Biochemist: Which surface does the binder cover? The target is a bacterial DUF5615 domain-containing protein, and the binder is a nanobody.

The target sequence: MNFFLDENFPKSAERYLVSKGHTVSDIRGSSNEGIDDLQIFRLAQEKKATFLTTDRDFFHTIPHLFPEHYGIVVIALRQPNRHAILSRLSWLVEHCKSQALFGKAYLLRESTYKVYPVD

The starting nanobody: QLQLVESGGGLVQPGGSLRLSCEASGFLFNILFMGWYRQAPGKQRELVAFITRKGSIDYADSVKGRFTISRDNAKNTVYLQMNSLRPEDTAIYYCAALQLIDDETYKYWGKGTPVTVSS

Folding the sequences together gives this model.
């Protein structure tokens, strides 16, 4: 799969995904104007990549505005830490194919998930 | 209930300008998105411009450089400044919002304000 991380997503996720044979793009050290989440999402679409973010609002806005996309995964934990985020990412990667993510947005919590649109 | 009221539409000559306003009232909780759509006769409603709660802004390609969206949070109002208007901008312009209540996303529409660009 091809992934694009937002600038706040744990950097250790890149190493994990690469170790599983995935391609990863990452925006590091954003400019002083800052690339907002929408601009990062647009870059991800240009690269035909699944967008990874920790911003919960993204799950409730962008897939409602742009139904066609290469996948959106939001990991928004109540008590975020690197291990917990990687655990939920590992669950997603092992249970999904790239076709299953096309046009699908996931919100992952510690032990639950939501998907939009609902099948 | 969240309510949206548009104003500022009218008849204008090509090259002219109009400023649309959309005031939100009622239950103003967790509004994630406010934006403008338009619908010309015989066409589907299309997204024109939006601003998110976090301040991200985007425009349809057909209006980039001519239209500017802005927000006044004190008035719960978004504005669409429309410059260099063309006959193809003729449409009914609708304000829209996304609101998050109990993990469900709700979309709201204004009644619309007509804009006619004609010689």

Structural biologist: It covers a largely helical surface, where the target's Leu38, His60, Thr61, His64, Leu65 and Phe66 offer packing, and its Arg42, Asp55, Arg56 and Asp57 offer charges. All structures and binding changes here are computed, not measured. Numbering runs sequentially along each chain, without an antibody scheme.

Biochemist: Each trial is compared with the baseline, the best design so far. What is the expected outcome of F33I?

Structural biologist: Probably much weaker binding. The binder's Phe33, in CDR1, rests against target Leu65, and with isoleucine no reliable bound arrangement emerges. A smaller, branched side chain may fail to fill the ring's space.

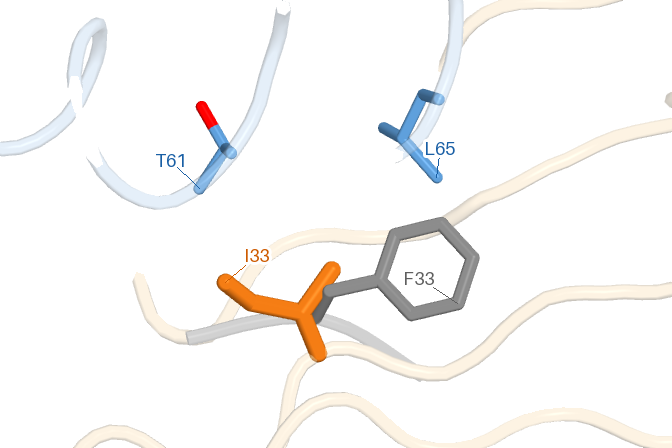
F33I, with the old side chain in gray, the new one in orange, and target Thr61 and Leu65 in blue. These views use one predicted model apiece and draw its polar contacts as dashes; only those that persist from model to model count as bonds in the text.

Biochemist: Does L32N improve affinity for the target?

Structural biologist: No, predicted affinity drops. Leu32 in CDR1 lies against target His60 and Thr61, whereas asparagine keeps only Thr61. The polar amide seems a poor replacement for a nonpolar surface beside the histidine ring.

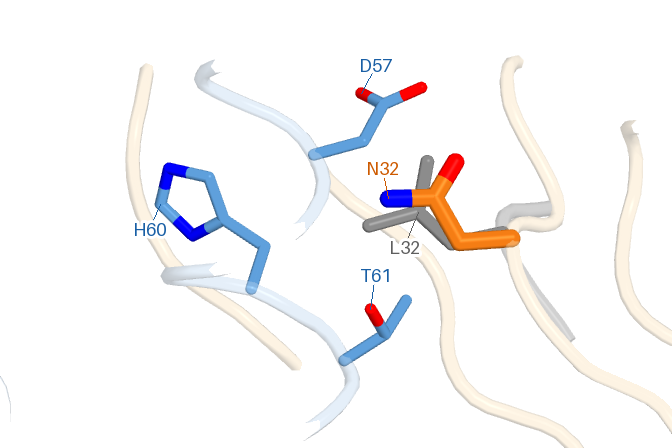
L32N with target Asp57, His60 and Thr61.

Biochemist: Does L100Q make the binder stickier?

Structural biologist: No, it is predicted to be about equally sticky. Glutamine at this CDR3 position meets target His60 as leucine does. Elsewhere, binder Lys54 and Asp103 gain salt bridges to target Asp37 and Arg109 respectively, while Asp103 loses its backbone hydrogen bond to target Lys114. The baseline keeps leucine.

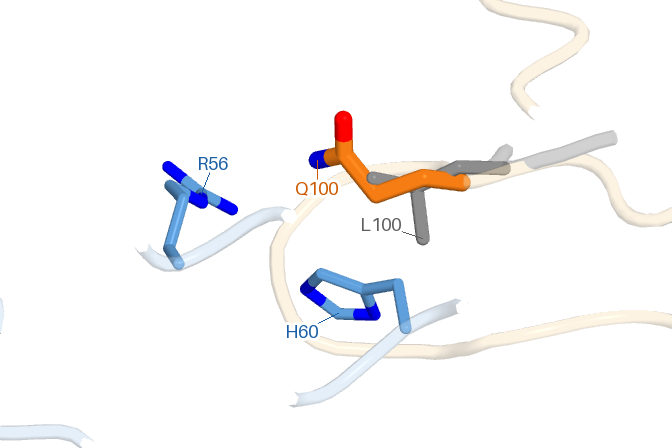
L100Q with target Arg56 and His60.

Biochemist: Would L98K be worth keeping for binding?

Structural biologist: No, modelled binding declines sharply. Leu98 in CDR3 touches target Leu65, and the lysine variant has no dependable placement on the target. Burying a charge against a hydrophobic residue is probably costly.

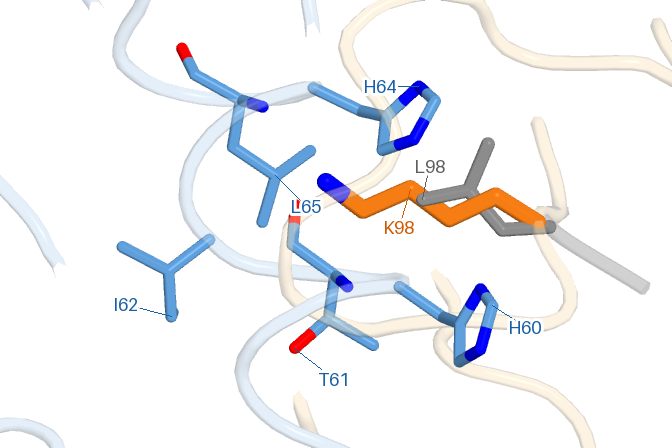
L98K laid onto the earlier design's pose, with target His60, Thr61, His64 and Leu65.

Biochemist: With S56K/L98G, does the binder become less sticky?

Structural biologist: Yes, far less sticky in the prediction. Ser56 in CDR2 only grazes target Asp36 and Leu38, while binder Leu98 meets target Leu65. The variant yields no trustworthy complex. Glycine would remove that packing and lysine might crowd its surroundings, but their effects can't be separated.

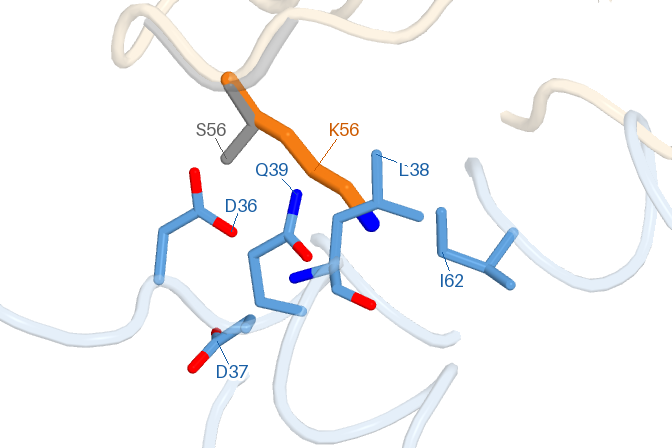
S56K laid onto the earlier design's pose, with target Asp36, Asp37 and Leu38.

Biochemist: What should we expect from I57E?

Structural biologist: Probably unchanged binding. Ile57 in CDR2 brushes target Leu38 and Gln39, and glutamate brushes target Asp36 and Leu38. Such marginal contact may be why a new charge matters little. Isoleucine stays.

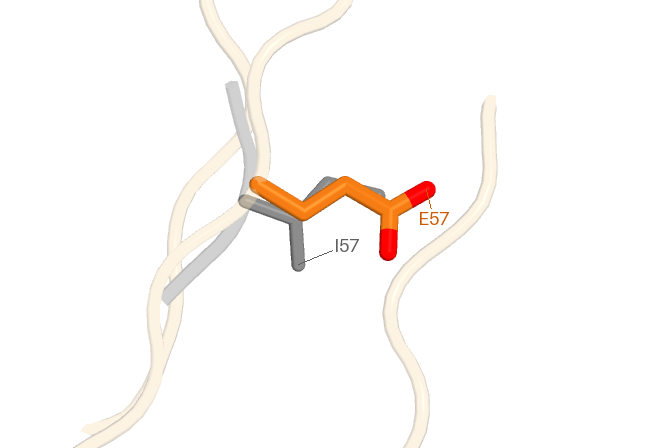
I57E, with no target residue close enough to draw.

Biochemist: Can you tell me whether D103Y improves affinity?

Structural biologist: It doesn't; computed affinity falls steeply. Asp103 in CDR3 forms a salt bridge with target Arg56 and a backbone hydrogen bond to target Lys114. With tyrosine, the binder can't be placed with confidence. Losing the charge, adding a bulky ring, or both could be responsible.

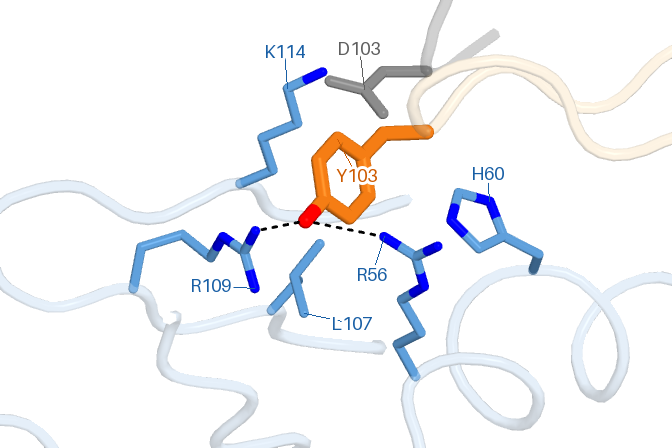
D103Y with target Arg56, His60, Arg109 and Lys114.

Biochemist: Is the binder stickier with I31L/T105P?

Structural biologist: No, it is expected to be much less sticky. Ile31 in CDR1 has no lasting target contact, but Thr105 in CDR3 hydrogen-bonds to target His60 and leans on His64. No convincing complex emerges for the pair. Proline removes the hydroxyl and constrains the backbone, making it the likelier cause, though neither substitution is tested alone.

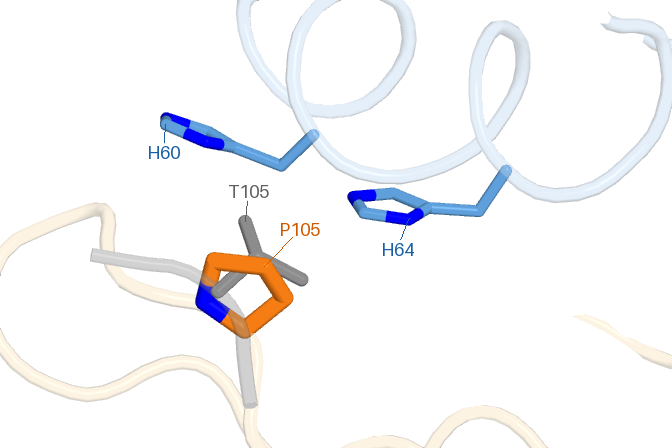
T105P with target His60 and His64.

Biochemist: If R53Y were adopted, would it be worth keeping?

Structural biologist: No, predicted binding declines. Arg53 in CDR2 forms a salt bridge with target Asp57. Tyrosine still touches that aspartate and hydrogen-bonds to it, but a neutral partner apparently serves less well, even though binder Lys54 and Asp103 pick up salt bridges. The starting design remains the baseline.

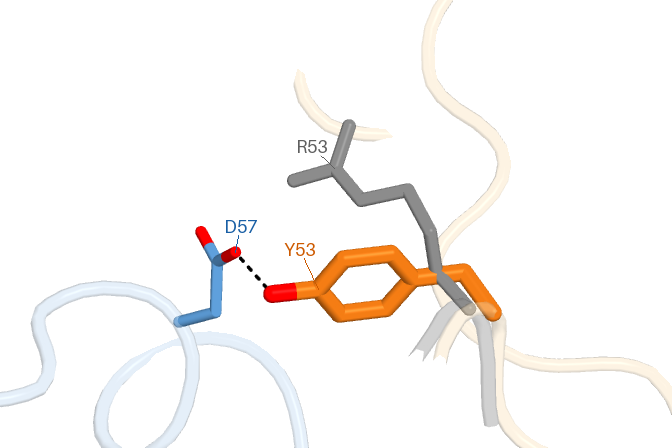
R53Y with target Asp57.

Biochemist: Does the F29G variant become less sticky?

Structural biologist: No, it is predicted to be stickier, and becomes the baseline. Neither residue at this CDR1 position holds a target contact, so any effect is presumably indirect. New packing joins binder Phe33 to target His64, framework Leu47 to target Leu65, and binder Ser56 to target Leu38. Meanwhile, binder Leu32 leaves target Thr61, and the hydrogen bonds from binder Asp103 and Thr105 disappear. That mixed exchange doesn't clearly explain the gain.

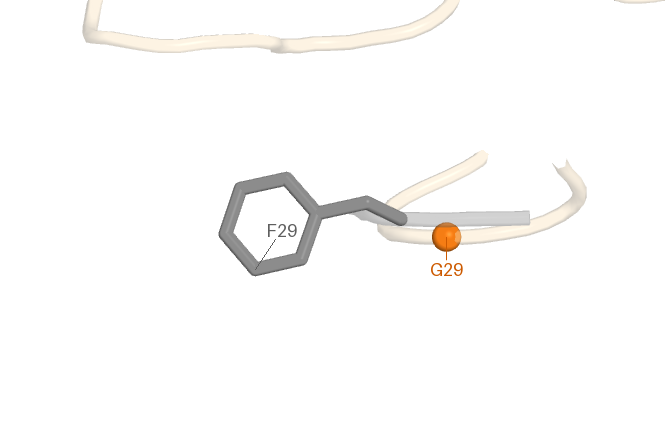
F29G, with no target residue near enough to show.

Biochemist: What is the expected outcome of L28I/K107M?

Structural biologist: Probably improved binding, and both substitutions join the baseline. Position 28 in CDR1 has no stable target contact either way. In CDR3, Lys107 only skims target His64, whereas methionine settles against it, and binder Leu32 regains target Thr61. A flexible, uncharged side chain plausibly suits the histidine ring, although this trial can't divide the credit.

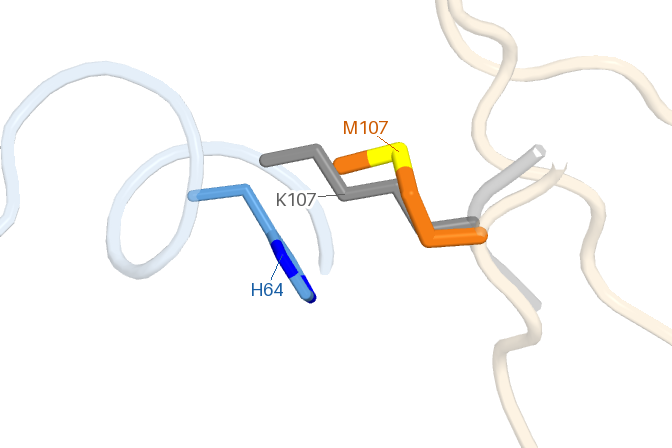
K107M with target His64.

Biochemist: Does D58E/M107K improve affinity?

Structural biologist: No, modelled affinity drops a long way. Glutamate preserves the salt bridge that Asp58 in CDR2 makes with target Arg42, but returning to lysine gives up the packing against target His64. Binder Phe33 also loses target Thr61, and binder Leu47 loses target Leu65. Either substitution could contribute.

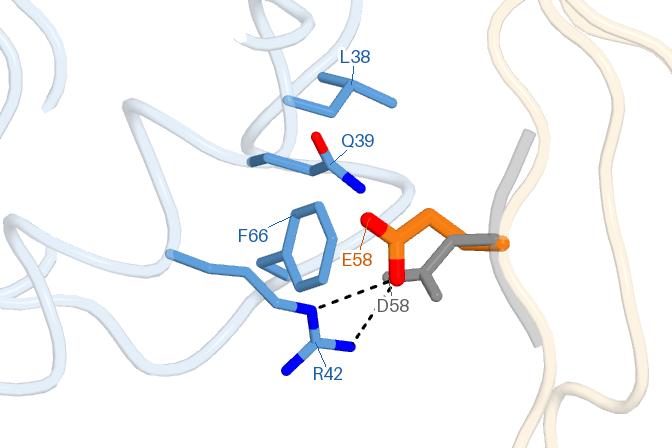
D58E with target Leu38, Gln39, Arg42 and Phe66.

Biochemist: Does F33W make the binder stickier?

Structural biologist: No, far less sticky by prediction. The binder's Phe33 now sits against target Thr61, His64 and Leu65. Tryptophan loses His64, as does binder Met107, and a new salt bridge from binder Lys54 to target Asp57 doesn't compensate. Together with the isoleucine result, this suggests a site fitted to phenylalanine's size and shape.

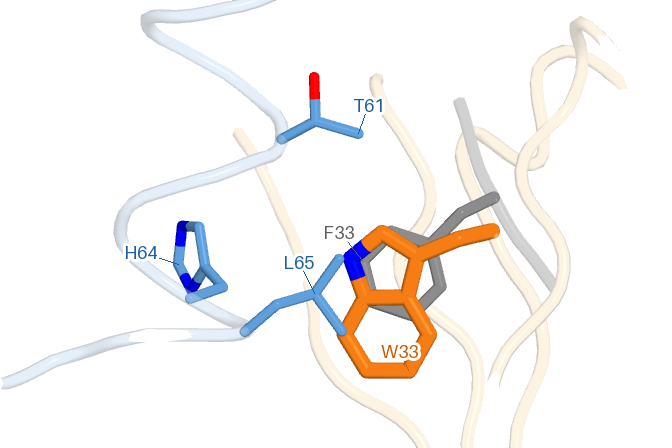
F33W with target Thr61, His64 and Leu65.

Biochemist: Would I28V/D58E be worth adopting?

Structural biologist: No, computed binding declines greatly. Binder position 28 still has no regular target contact, and binder Glu58 pairs with target Arg42 just as aspartate does. The contacts don't explain the loss, though both variants containing D58E have fared badly.

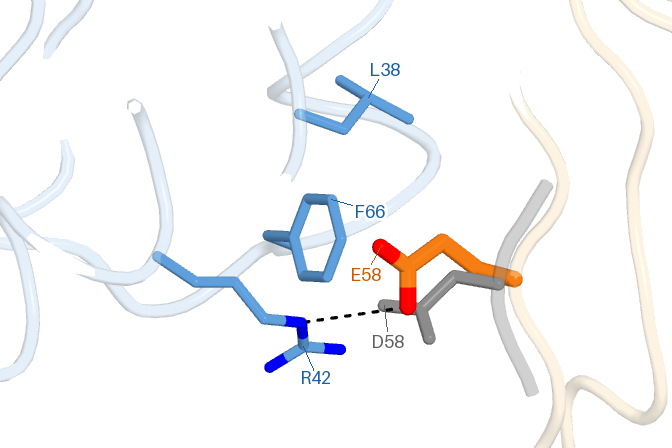
D58E with target Leu38, Arg42 and Phe66.

Biochemist: With K54D/D103W, is the binder less sticky?

Structural biologist: Yes, it is predicted to be much less sticky. Lys54 in CDR2 forms a salt bridge with target Asp55, while aspartate there finds no lasting partner. Binder Asp103 only grazes target Arg56, His60 and Lys114 in this baseline, and tryptophan lies against Arg56. Both substitutions remove a charge that complements the nearby target, so both may hurt.

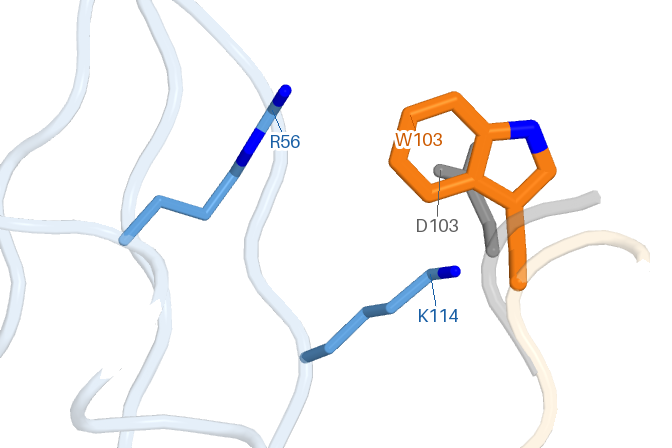
D103W with target Arg56 and Lys114.

Biochemist: What outcome is expected for K54E/Y59R?

Structural biologist: Probably diminished binding. Glutamate at binder position 54 loses the bridge to target Asp55 and brings a negative charge close to target Asp57. Position 59 in CDR2 makes no consistent target contact as tyrosine or arginine. Charge reversal is the natural suspect, but it isn't isolated.

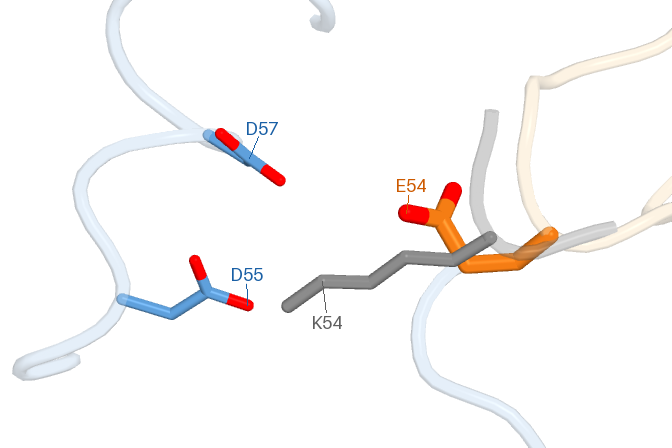
K54E with target Asp55 and Asp57.

Biochemist: Does I28V alone improve affinity?

Structural biologist: No, predicted affinity is steady, and the baseline keeps isoleucine. Neither side chain engages the target. This points to D58E as the cause of the I28V/D58E loss. Perhaps glutamate's extra methylene makes the bridge to target Arg42 harder to accommodate.

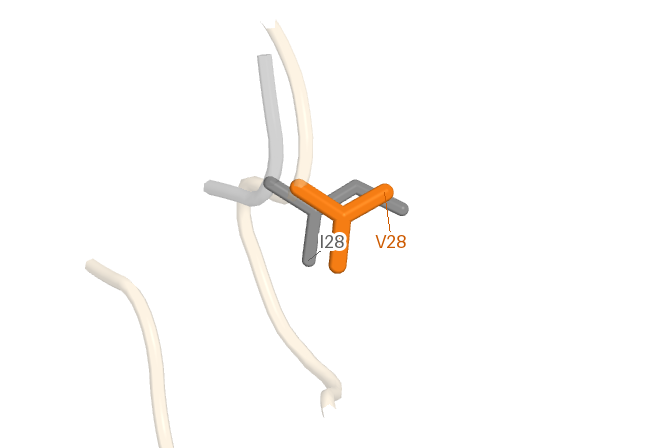
I28V, with no target residue within drawing range.

Biochemist: Does G29F make the binder stickier?

Structural biologist: No, about equally sticky in the model, so glycine stays. Restoring phenylalanine adds no target contact, and a hydrogen bond from binder Ser56 to target Asp36 is lost. Glycine's earlier advantage doesn't show in this background, and the contacts don't say why.

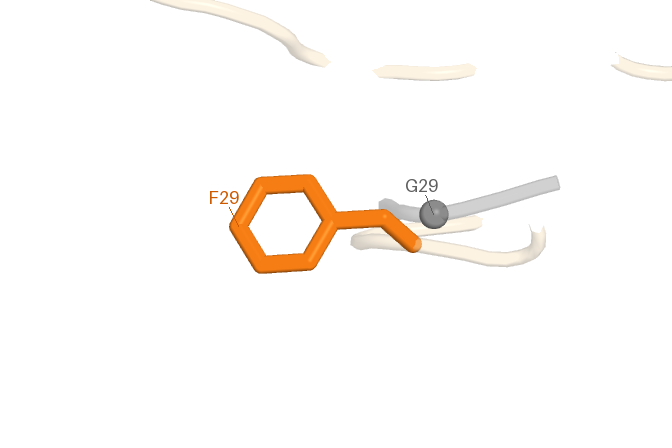
G29F, with no target residue close enough to appear.

Biochemist: Would T105D be worth keeping for binding?

Structural biologist: Yes, predicted binding improves, and it enters the baseline. Thr105 in CDR3 by now only rests against target His60, whereas aspartate keeps that contact and adds a hydrogen bond. A carboxylate is a good acceptor for a histidine NH, which may explain the gain. Binder Leu98 also reaches His60, and binder Glu104 forms a salt bridge with target Lys114, although binder Ser56 loses its bond to target Asp36.

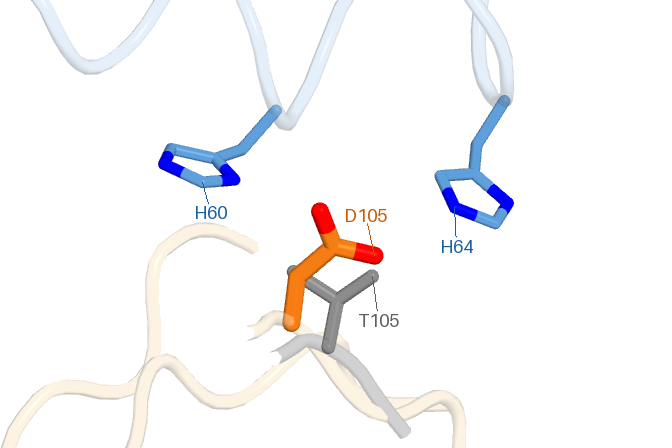
T105D with target His60 and His64.

Biochemist: Which design comes out best overall?

Structural biologist: The one carrying L28I/F29G/T105D/K107M. It is predicted to bind far better than the start, and its interface is modelled with confidence.

Its sequence: QLQLVESGGGLVQPGGSLRLSCEASGFIGNILFMGWYRQAPGKQRELVAFITRKGSIDYADSVKGRFTISRDNAKNTVYLQMNSLRPEDTAIYYCAALQLIDDEDYMYWGKGTPVTVSS

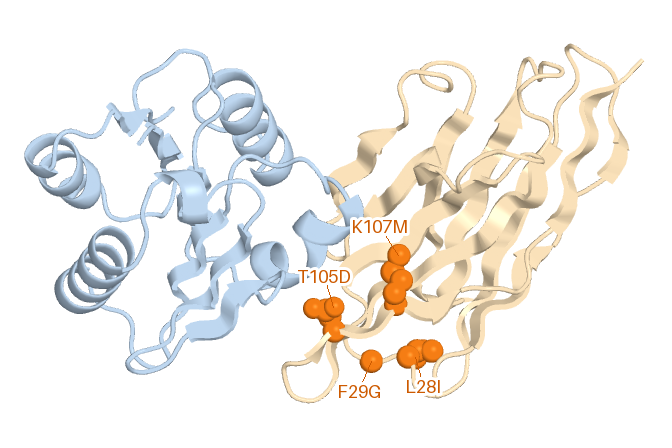
The final complex, with the target in pale blue, the binder in pale orange, and side chains that differ from the start as orange spheres.

Biochemist: So what does this target want from a binder?

Structural biologist: The predictions favor nonpolar side chains over the target's helical His60, Thr61, His64 and Leu65. The binder supplies Leu32, Phe33 and Leu98, along with Met107, whose support comes only from paired substitutions. Binder Phe50 covers target Leu38, Leu65 and Phe66, though no trial varies it. At binder position 105, they favor aspartate hydrogen-bonding to target His60.

Around that packing, they favor complementary charges: binder Arg53 and Lys54 facing target Asp57 and Asp55, and binder Asp58 and Asp103 facing target Arg42 and Arg56. Binder positions 28, 57 and 100 tolerate the single substitutions tried.

On the binder, they argue against isoleucine or tryptophan at 33, asparagine at 32, lysine at 98, tyrosine at 53 or 103, and the longer acid at 58, even with its salt bridge intact. On the weaker evidence of paired substitutions, they also disfavor an acid at 54, glycine at 98 and proline at 105.